Fitting a nanobody to a PqqD family chaperone

A site that mixes strand backbone, greasy helical surface and acidic side chains poses a chemical problem: a binder must cover the nonpolar parts without stranding polar groups away from water. Here that site belongs to a PqqD family peptide modification chaperone from Actinomycetota, possibly one domain of it. All structures and effects below are computed, and none has been confirmed by experiment.

Target: MTISADTVVGRADVVWRRTFDRVLVRVPGEGVVVELAGTAVALWDRVEQPCRFDDLCAELAGRHGADLGTVTADVAAAVGELTAGGVLDGG

Starting nanobody: QVQLQESGGGLVQAGGSLRLSCAASGRTFSIDTMGWFRQAPGKEREFVAAVYWGNGDTYNADSVKGRFTISRDNAKNTVSLQMNSLKPEDTAVYYCAAETRQGEFFDDILYWGQGTQVTVSS

Predicted starting complex, target first:
Amino acid sequence: MTISADTVVGRADVVWRRTFDRVLVRVPGEGVVVELAGTAVALWDRVEQPCRFDDLCAELAGRHGADLGTVTADVAAAVGELTAGGVLDGG
Amino acid sequence: QVQLQESGGGLVQAGGSLRLSCAASGRTFSIDTMGWFRQAPGKEREFVAAVYWGNGDTYNADSVKGRFTISRDNAKNTVSLQMNSLKPEDTAVYYCAAETRQGEFFDDILYWGQGTQVTVSS
Repeated sequence: MTISADTVVGRADVVWRRTFDRVLVRVPGEGVVVELAGTAVALWDRVEQPCRFDDLCAELAGRHGADLGTVTADVAAAVGELTAGGVLDGG
Repeated sequence: QVQLQESGGGLVQAGGSLRLSCAASGRTFSIDTMGWFRQAPGKEREFVAAVYWGNGDTYNADSVKGRFTISRDNAKNTVSLQMNSLKPEDTAVYYCAAETRQGEFFDDILYWGQGTQVTVSS
């Protein structure tokens, strides 16, 4: 799945709760609970409001002092998985 | 994206055996570790056993060491938990869990199954 720089990423309409340093997500109709920790919580927090993919990557890379190229590849993969699972909305 | 299907729970007498299975489907190529946790009424969820997908190393909690054996079937993305010499204190809901890795930047994303009840009677 290819995500363009201007793709808007947001949260899907899911049941979720925050427990101290983790986020637990249950997508209606799915049999699994998804648990986000660490940098995945930072992604979840940033997309509380819809966010362009390129802005999301730049902010995560800057906040964590990480290489933008690496972050961009990894965020694309995570967003792809979470969108396919109904946790995020990619557009 | 990762889906987990547990099976094998039930009622068994103390000293007996059960075998739990968990099949993973969906985007399973990113799975790094699979395993089992359990939660008894009024208690926190606790680790039981896990198998690392790379080299097949297994890890067991002290409370089940020597009695429970986790194994995997590479071809089927399935883990099994053989539970022998069961005790009433093993009574709990057993949850399959899978950790997936999305690259270097992210901590693993964890998926939890719905759970399967194991009841060990005296």

Numbering runs sequentially along each chain, without an antibody scheme. Substitutions are always in the binder, and each mutant is made from and compared with the current lead, initially the starting design. Binder positions 100 to 111 lie in the CDR3 loop, and 27 to 30 in CDR1.

What follows from R27K with I109L? R27 rests against target E81, and I109 against target L36 and L82. The pair is expected to hurt badly, leaving no reliable binding pose. Both substitutions are conservative, so shape may matter at one of these positions.

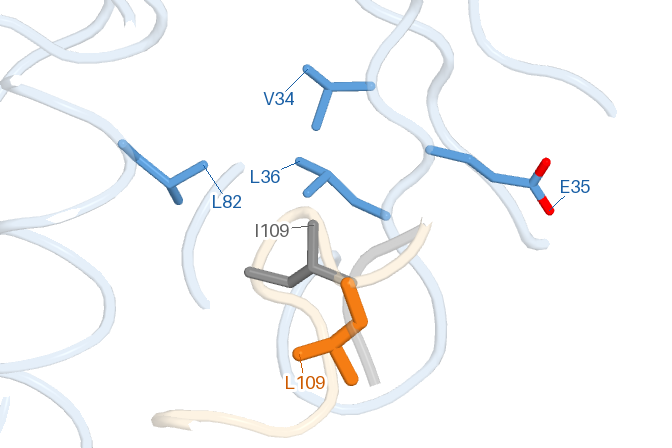
I109L overlaid on the earlier pose near target L36 and L82, with the old side chain gray, the new one orange and target residues blue. Here and below, any dashes link polar atoms that lie close in one sampled model; the discussion ignores those that don't recur across predictions.

How do Q102Y, F105T and L110Y fare? Q102 hydrogen bonds to target E81, F105 nestles among target T39, L60, H64, A66, V71 and D74, and L110 pairs its backbone with target E35. Together they are expected to hurt greatly. The complex becomes uncertain, perhaps because threonine cannot fill the phenyl ring's space.

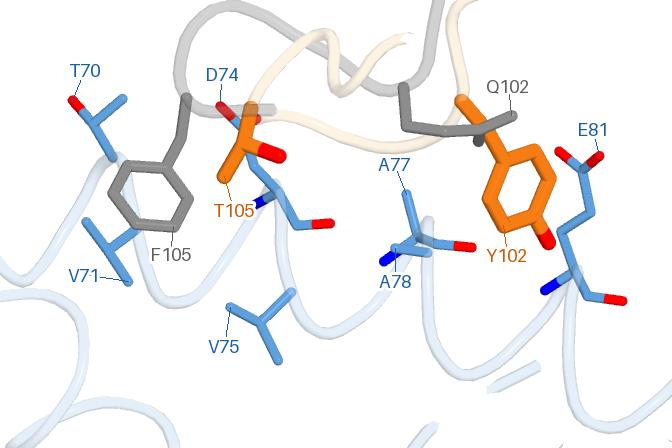
F105T and Q102Y overlaid on the earlier pose near target V71, D74 and E81.

What about S30N, F105N and Y111V? S30 grazes target E81, F105 occupies its pocket, and Y111 lies on target V34 while hydrogen bonding to E81. This mutant is also expected to hurt badly and has no dependable pose. Losing two aromatic rings is a plausible cause.

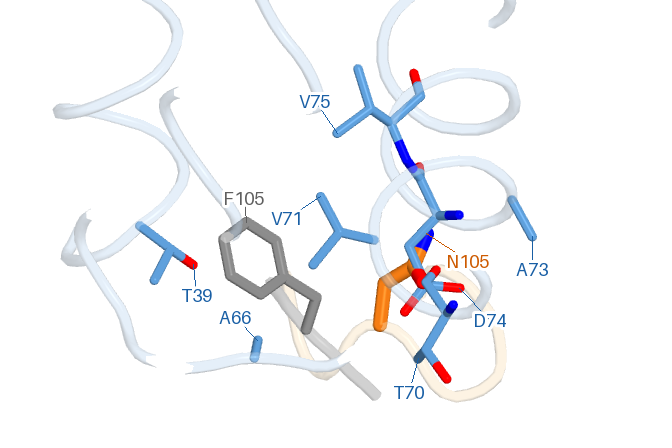
F105N overlaid on the earlier pose near target T39, V71 and D74.

What happens with F106K, D107L and L110I? F106 fills a hollow lined by target T39, A40, L43, D74, V75 and A78, D107 hydrogen bonds to the target backbone at G38 and T39, and L110 pairs with target E35. The combination is expected to help and becomes the current lead. The loop shifts: L107 takes over the hollow, K106 pairs its backbone with target T39, and D108 with target A37, while I110 keeps the E35 contacts. The added backbone pairing may explain the gain, though no single substitution can claim it.

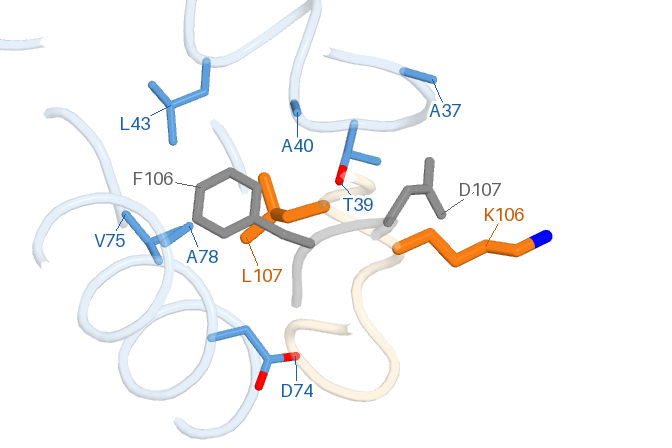
D107L and F106K near target T39, L43 and V75, with the old binder overlaid on the new pose.

How does the lead respond to R27S, L107F and I110K? R27 now touches target A84, L107 fills the hollow, and I110 lies along target E35. These are expected to hurt substantially. F107 reaches the same target residues, but S27 loses contact, K110 keeps only its backbone bond, and K106 loses its backbone pairing with target T39. The larger ring may displace the loop.

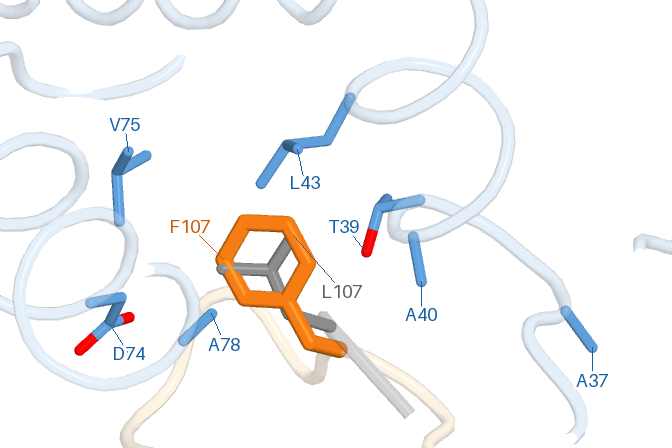
L107F beside target T39, L43 and V75.

What do F29G, D108N and Y111V do? F29 brushes target M1, D108 pairs with target A37, and Y111 spans target V34 and E81. The set is expected to hurt badly. N108 preserves the pairing, but G29 makes no lasting contact and V111 only skims the target strand, without the E81 bond. Valine is probably too short, and glycine may loosen CDR1.

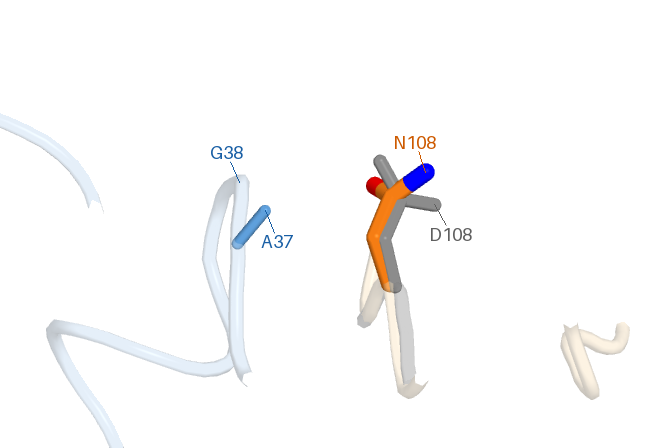
D108N beside target A37 and G38.

And T100Q, E104F and D108T? T100 touches target E81, while E104 and D108 use their backbones to bond to target D74 and A37. The mutant is expected to hurt. Those contacts all survive and F104 adds one with target T70, so the contacts do not explain the decline.

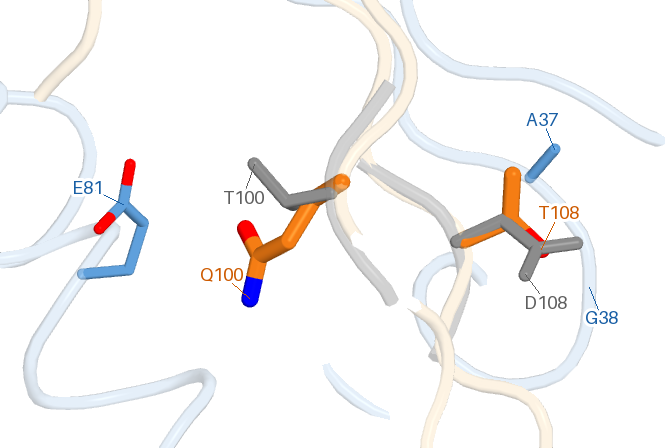
D108T and T100Q near target A37, G38 and E81.

What comes of G103K, K106E and Y111E? G103 lies just within reach of target D74, K106 pairs with target T39, and Y111 bonds to target E81. They are expected to hurt severely, and no convincing pose emerges. New carboxylates may be repelled by this acidic site, and the tyrosine ring is gone too.

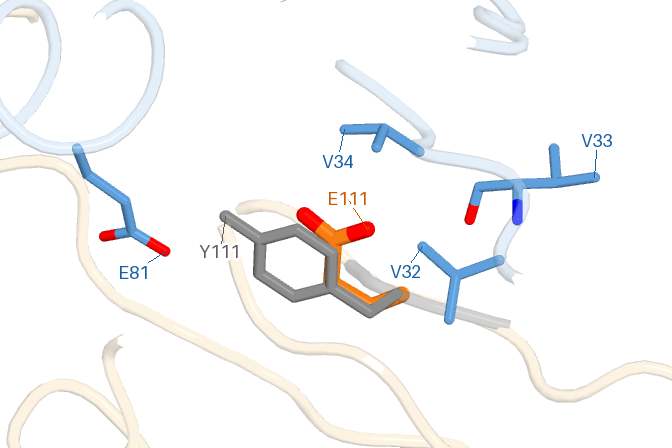
Y111E overlaid on the earlier pose near target V34 and E81.

How do K106L, L107F and I110L perform? The original residues respectively pair with target T39, fill the hollow and follow target E35. This trio is expected to hurt greatly, with the binder's placement unresolved. Phenylalanine at 107 is again a suspect, but is not tested alone.

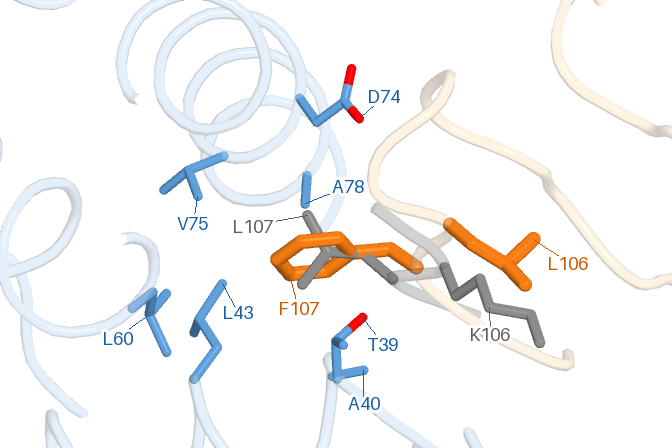
L107F and K106L near target T39, L43 and V75.

What is the effect of Q102H, F105W and I109H? Q102 has no persistent contact in this lead, F105 sits in its pocket, and I109 touches target L36, A78 and L82. The changes are expected to hurt badly and yield no trustworthy pose. Tryptophan may be too large, or histidine too polar for the patch under 109.

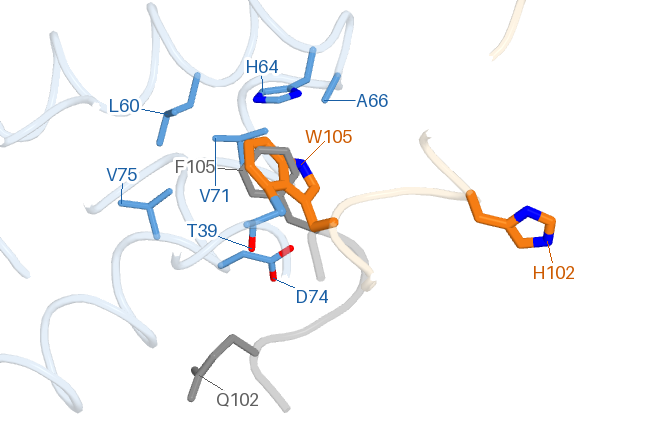
F105W and Q102H near target L60, H64 and V71.

What about K106F, L107M and I110L? K106 bonds to target T39, L107 occupies the hollow, and I110 pairs with target E35. Again the mutant is expected to hurt heavily. L110 keeps the pairing, but F106 only grazes target T39 and D74, and M107 finds no stable contact. Apparently neither residue settles into the hollow.

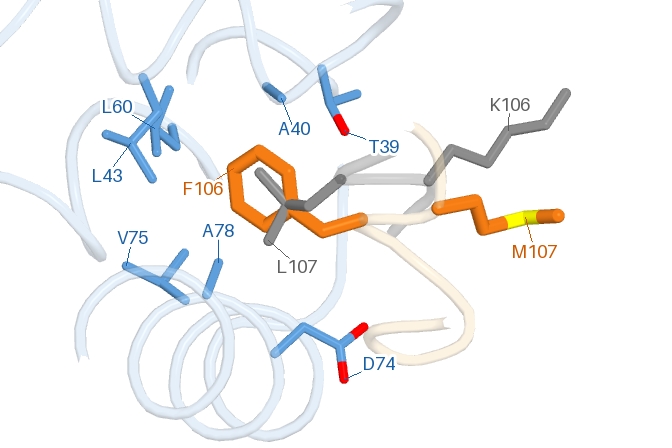
L107M and K106F near target T39, L43 and D74.

Where do R27Y and I110T take the design? R27 touches target A84, and I110 meets target E35 with both backbone and side chain. The pair is expected to help and is carried forward as the current lead. Y27 still touches target A84, and T110 keeps just the backbone bond. Threonine suits exposed strands, which may contribute, but the contacts offer no clear reason.

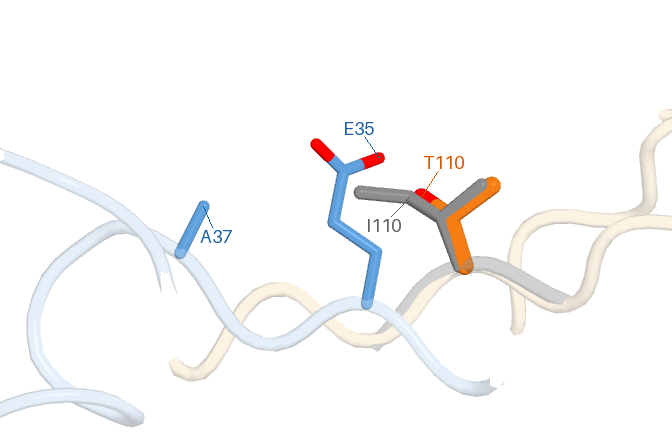
I110T beside target E35 and A37.

What follows from T110N with Y111V? T110 pairs with target E35, and Y111 bridges target V34 and E81. Together they are expected to hurt badly. N110 adds a hydrogen bond to target E35, but V111 touches only target V32, and binder T100 also loses its bond to target E81. The new bond seems poor compensation for the tyrosine.

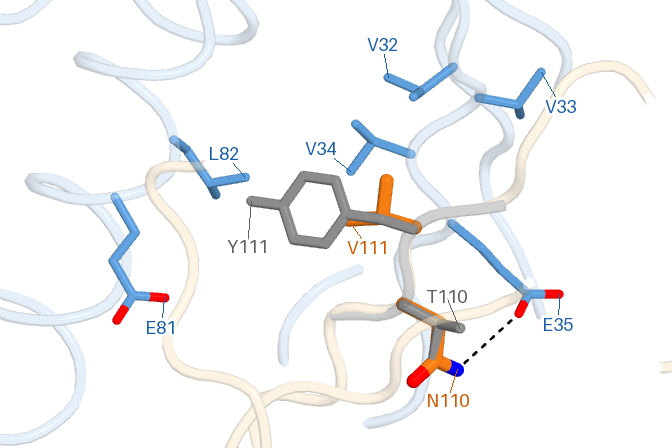
Y111V and T110N near target V32, E35 and E81.

How do Y27D and L107F fare? Y27 lies against target A84, and L107 in the hollow. They are expected to hurt greatly, and the pose becomes uncertain. Crowding at 107 would fit the earlier mutants, though the added negative charge could also matter.

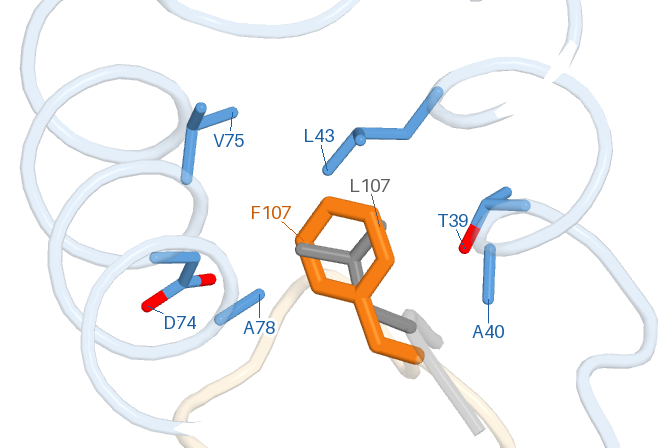
L107F near target A40, L43 and V75.

What happens with K106F, D108Y and T110L? These positions pair their backbones with target T39, A37 and E35, respectively. The set is expected to hurt. Every pairing persists, but L107 loses contact with target T39 and D74, suggesting that bulkier neighbors unseat it.

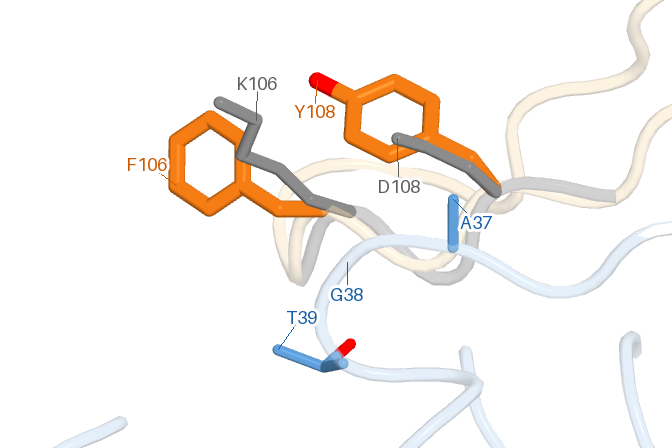
D108Y and K106F beside target A37, G38 and T39.

And K106F, L107D and T110I? K106 and T110 pair with target T39 and E35, and L107 holds the hollow. This mutant is expected to hurt substantially. I110 stays paired, F106 reclaims the hollow, and D107 has no lasting contact. The loop appears to slip toward its starting arrangement, giving up the backbone bonds from 106.

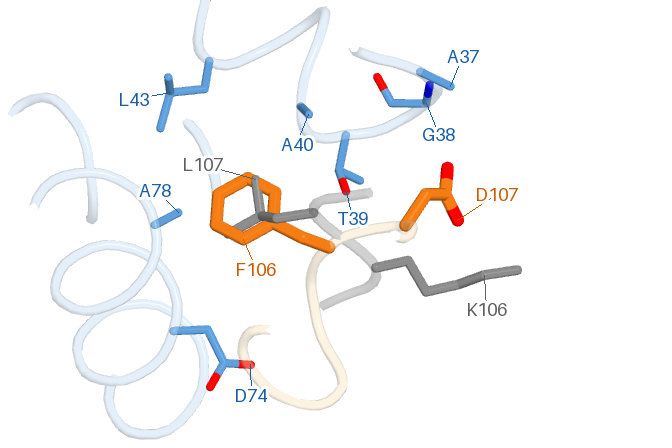
K106F and L107D near target T39, L43 and D74.

What do D57N and G103Y bring? D57, in CDR2, makes no regular target contact, and G103 only brushes target D74. The pair is expected to help and becomes the current lead. N57 remains unengaged, while Y103 lies across target D74, A77 and A78 and hydrogen bonds to E81. Binder R101 also reaches target A77. The ring's coverage of the helix is the likelier cause, although removing a negative charge may contribute.

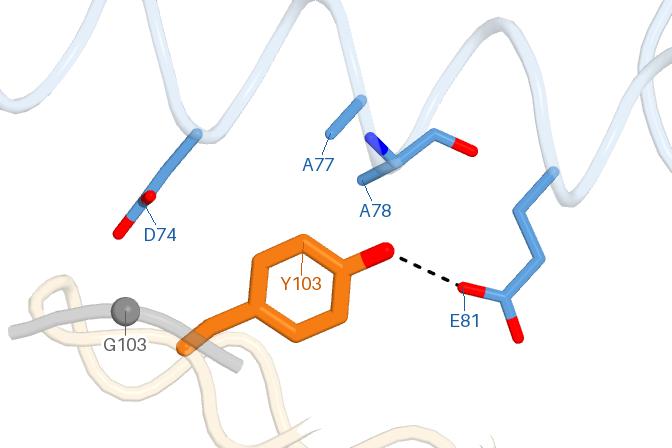
G103Y beside target D74, A77, A78 and E81.

How does this lead respond to Y103H and Y111K? Y103 covers the target helix and Y111 lies on target V34, both bonding to target E81. The substitutions are expected to hurt badly. K111 forms a salt bridge with target E81 and touches V32 and V34, but H103 merely skims target D74. An exposed charge pair apparently cannot replace two tyrosines.

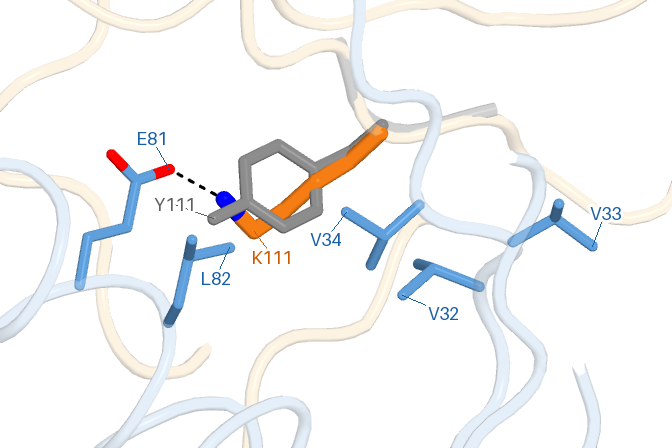
Y111K beside target V32, V34 and E81.

What comes of F105S with I109L? F105 fills its pocket, and I109 covers target L36, A78 and L82. They are expected to hurt severely, leaving no credible pose. Serine probably leaves the pocket empty, though leucine may share the blame.

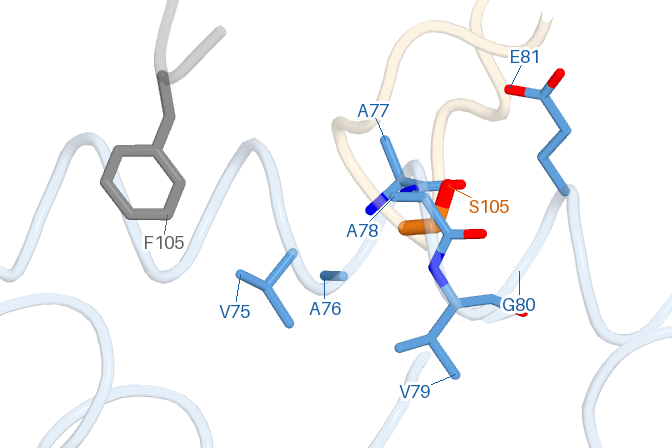
F105S overlaid on the earlier pose, with target residues V75 to E81 drawn.

The best design overall carries R27Y, D57N, G103Y, F106K, D107L and L110T. Its modelled interface is confident, and it is predicted to bind far better than the start.

Final nanobody: QVQLQESGGGLVQAGGSLRLSCAASGYTFSIDTMGWFRQAPGKEREFVAAVYWGNGNTYNADSVKGRFTISRDNAKNTVSLQMNSLKPEDTAVYYCAAETRQYEFKLDITYWGQGTQVTVSS

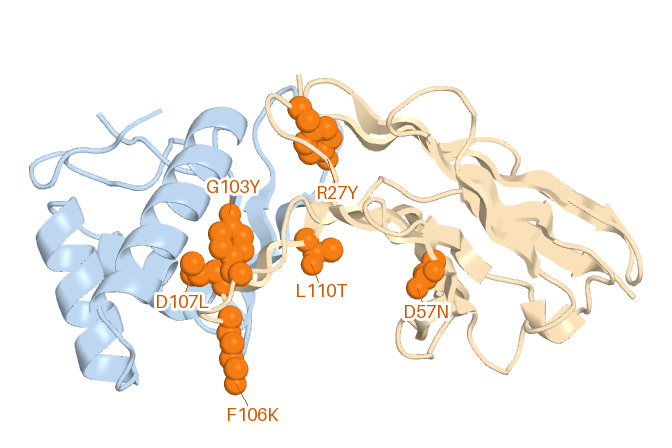
The final complex, with the target pale blue, the binder pale orange and side chains that differ from the start as orange spheres.

For this target, the predictions favor a CDR3 that combines backbone pairing with closely fitted side chains. Binder K106, D108, T110 and framework W112 pair with target T39, A37, E35 and V33. The nonpolar anchors are phenylalanine at 105 near target L60 and V71, leucine at 107 near target A40 and V75, and branched isoleucine at 109 against target L36 and L82. Tyrosines at 103 and 111 cover surface while bonding to target E81.

The predictions disfavor smaller or larger residues at 105, phenylalanine, methionine or aspartate at 107, replacing I109 or either tyrosine, and loading the paired positions with bulky hydrophobic groups. Because substitutions always came in combination, each preference remains an inference.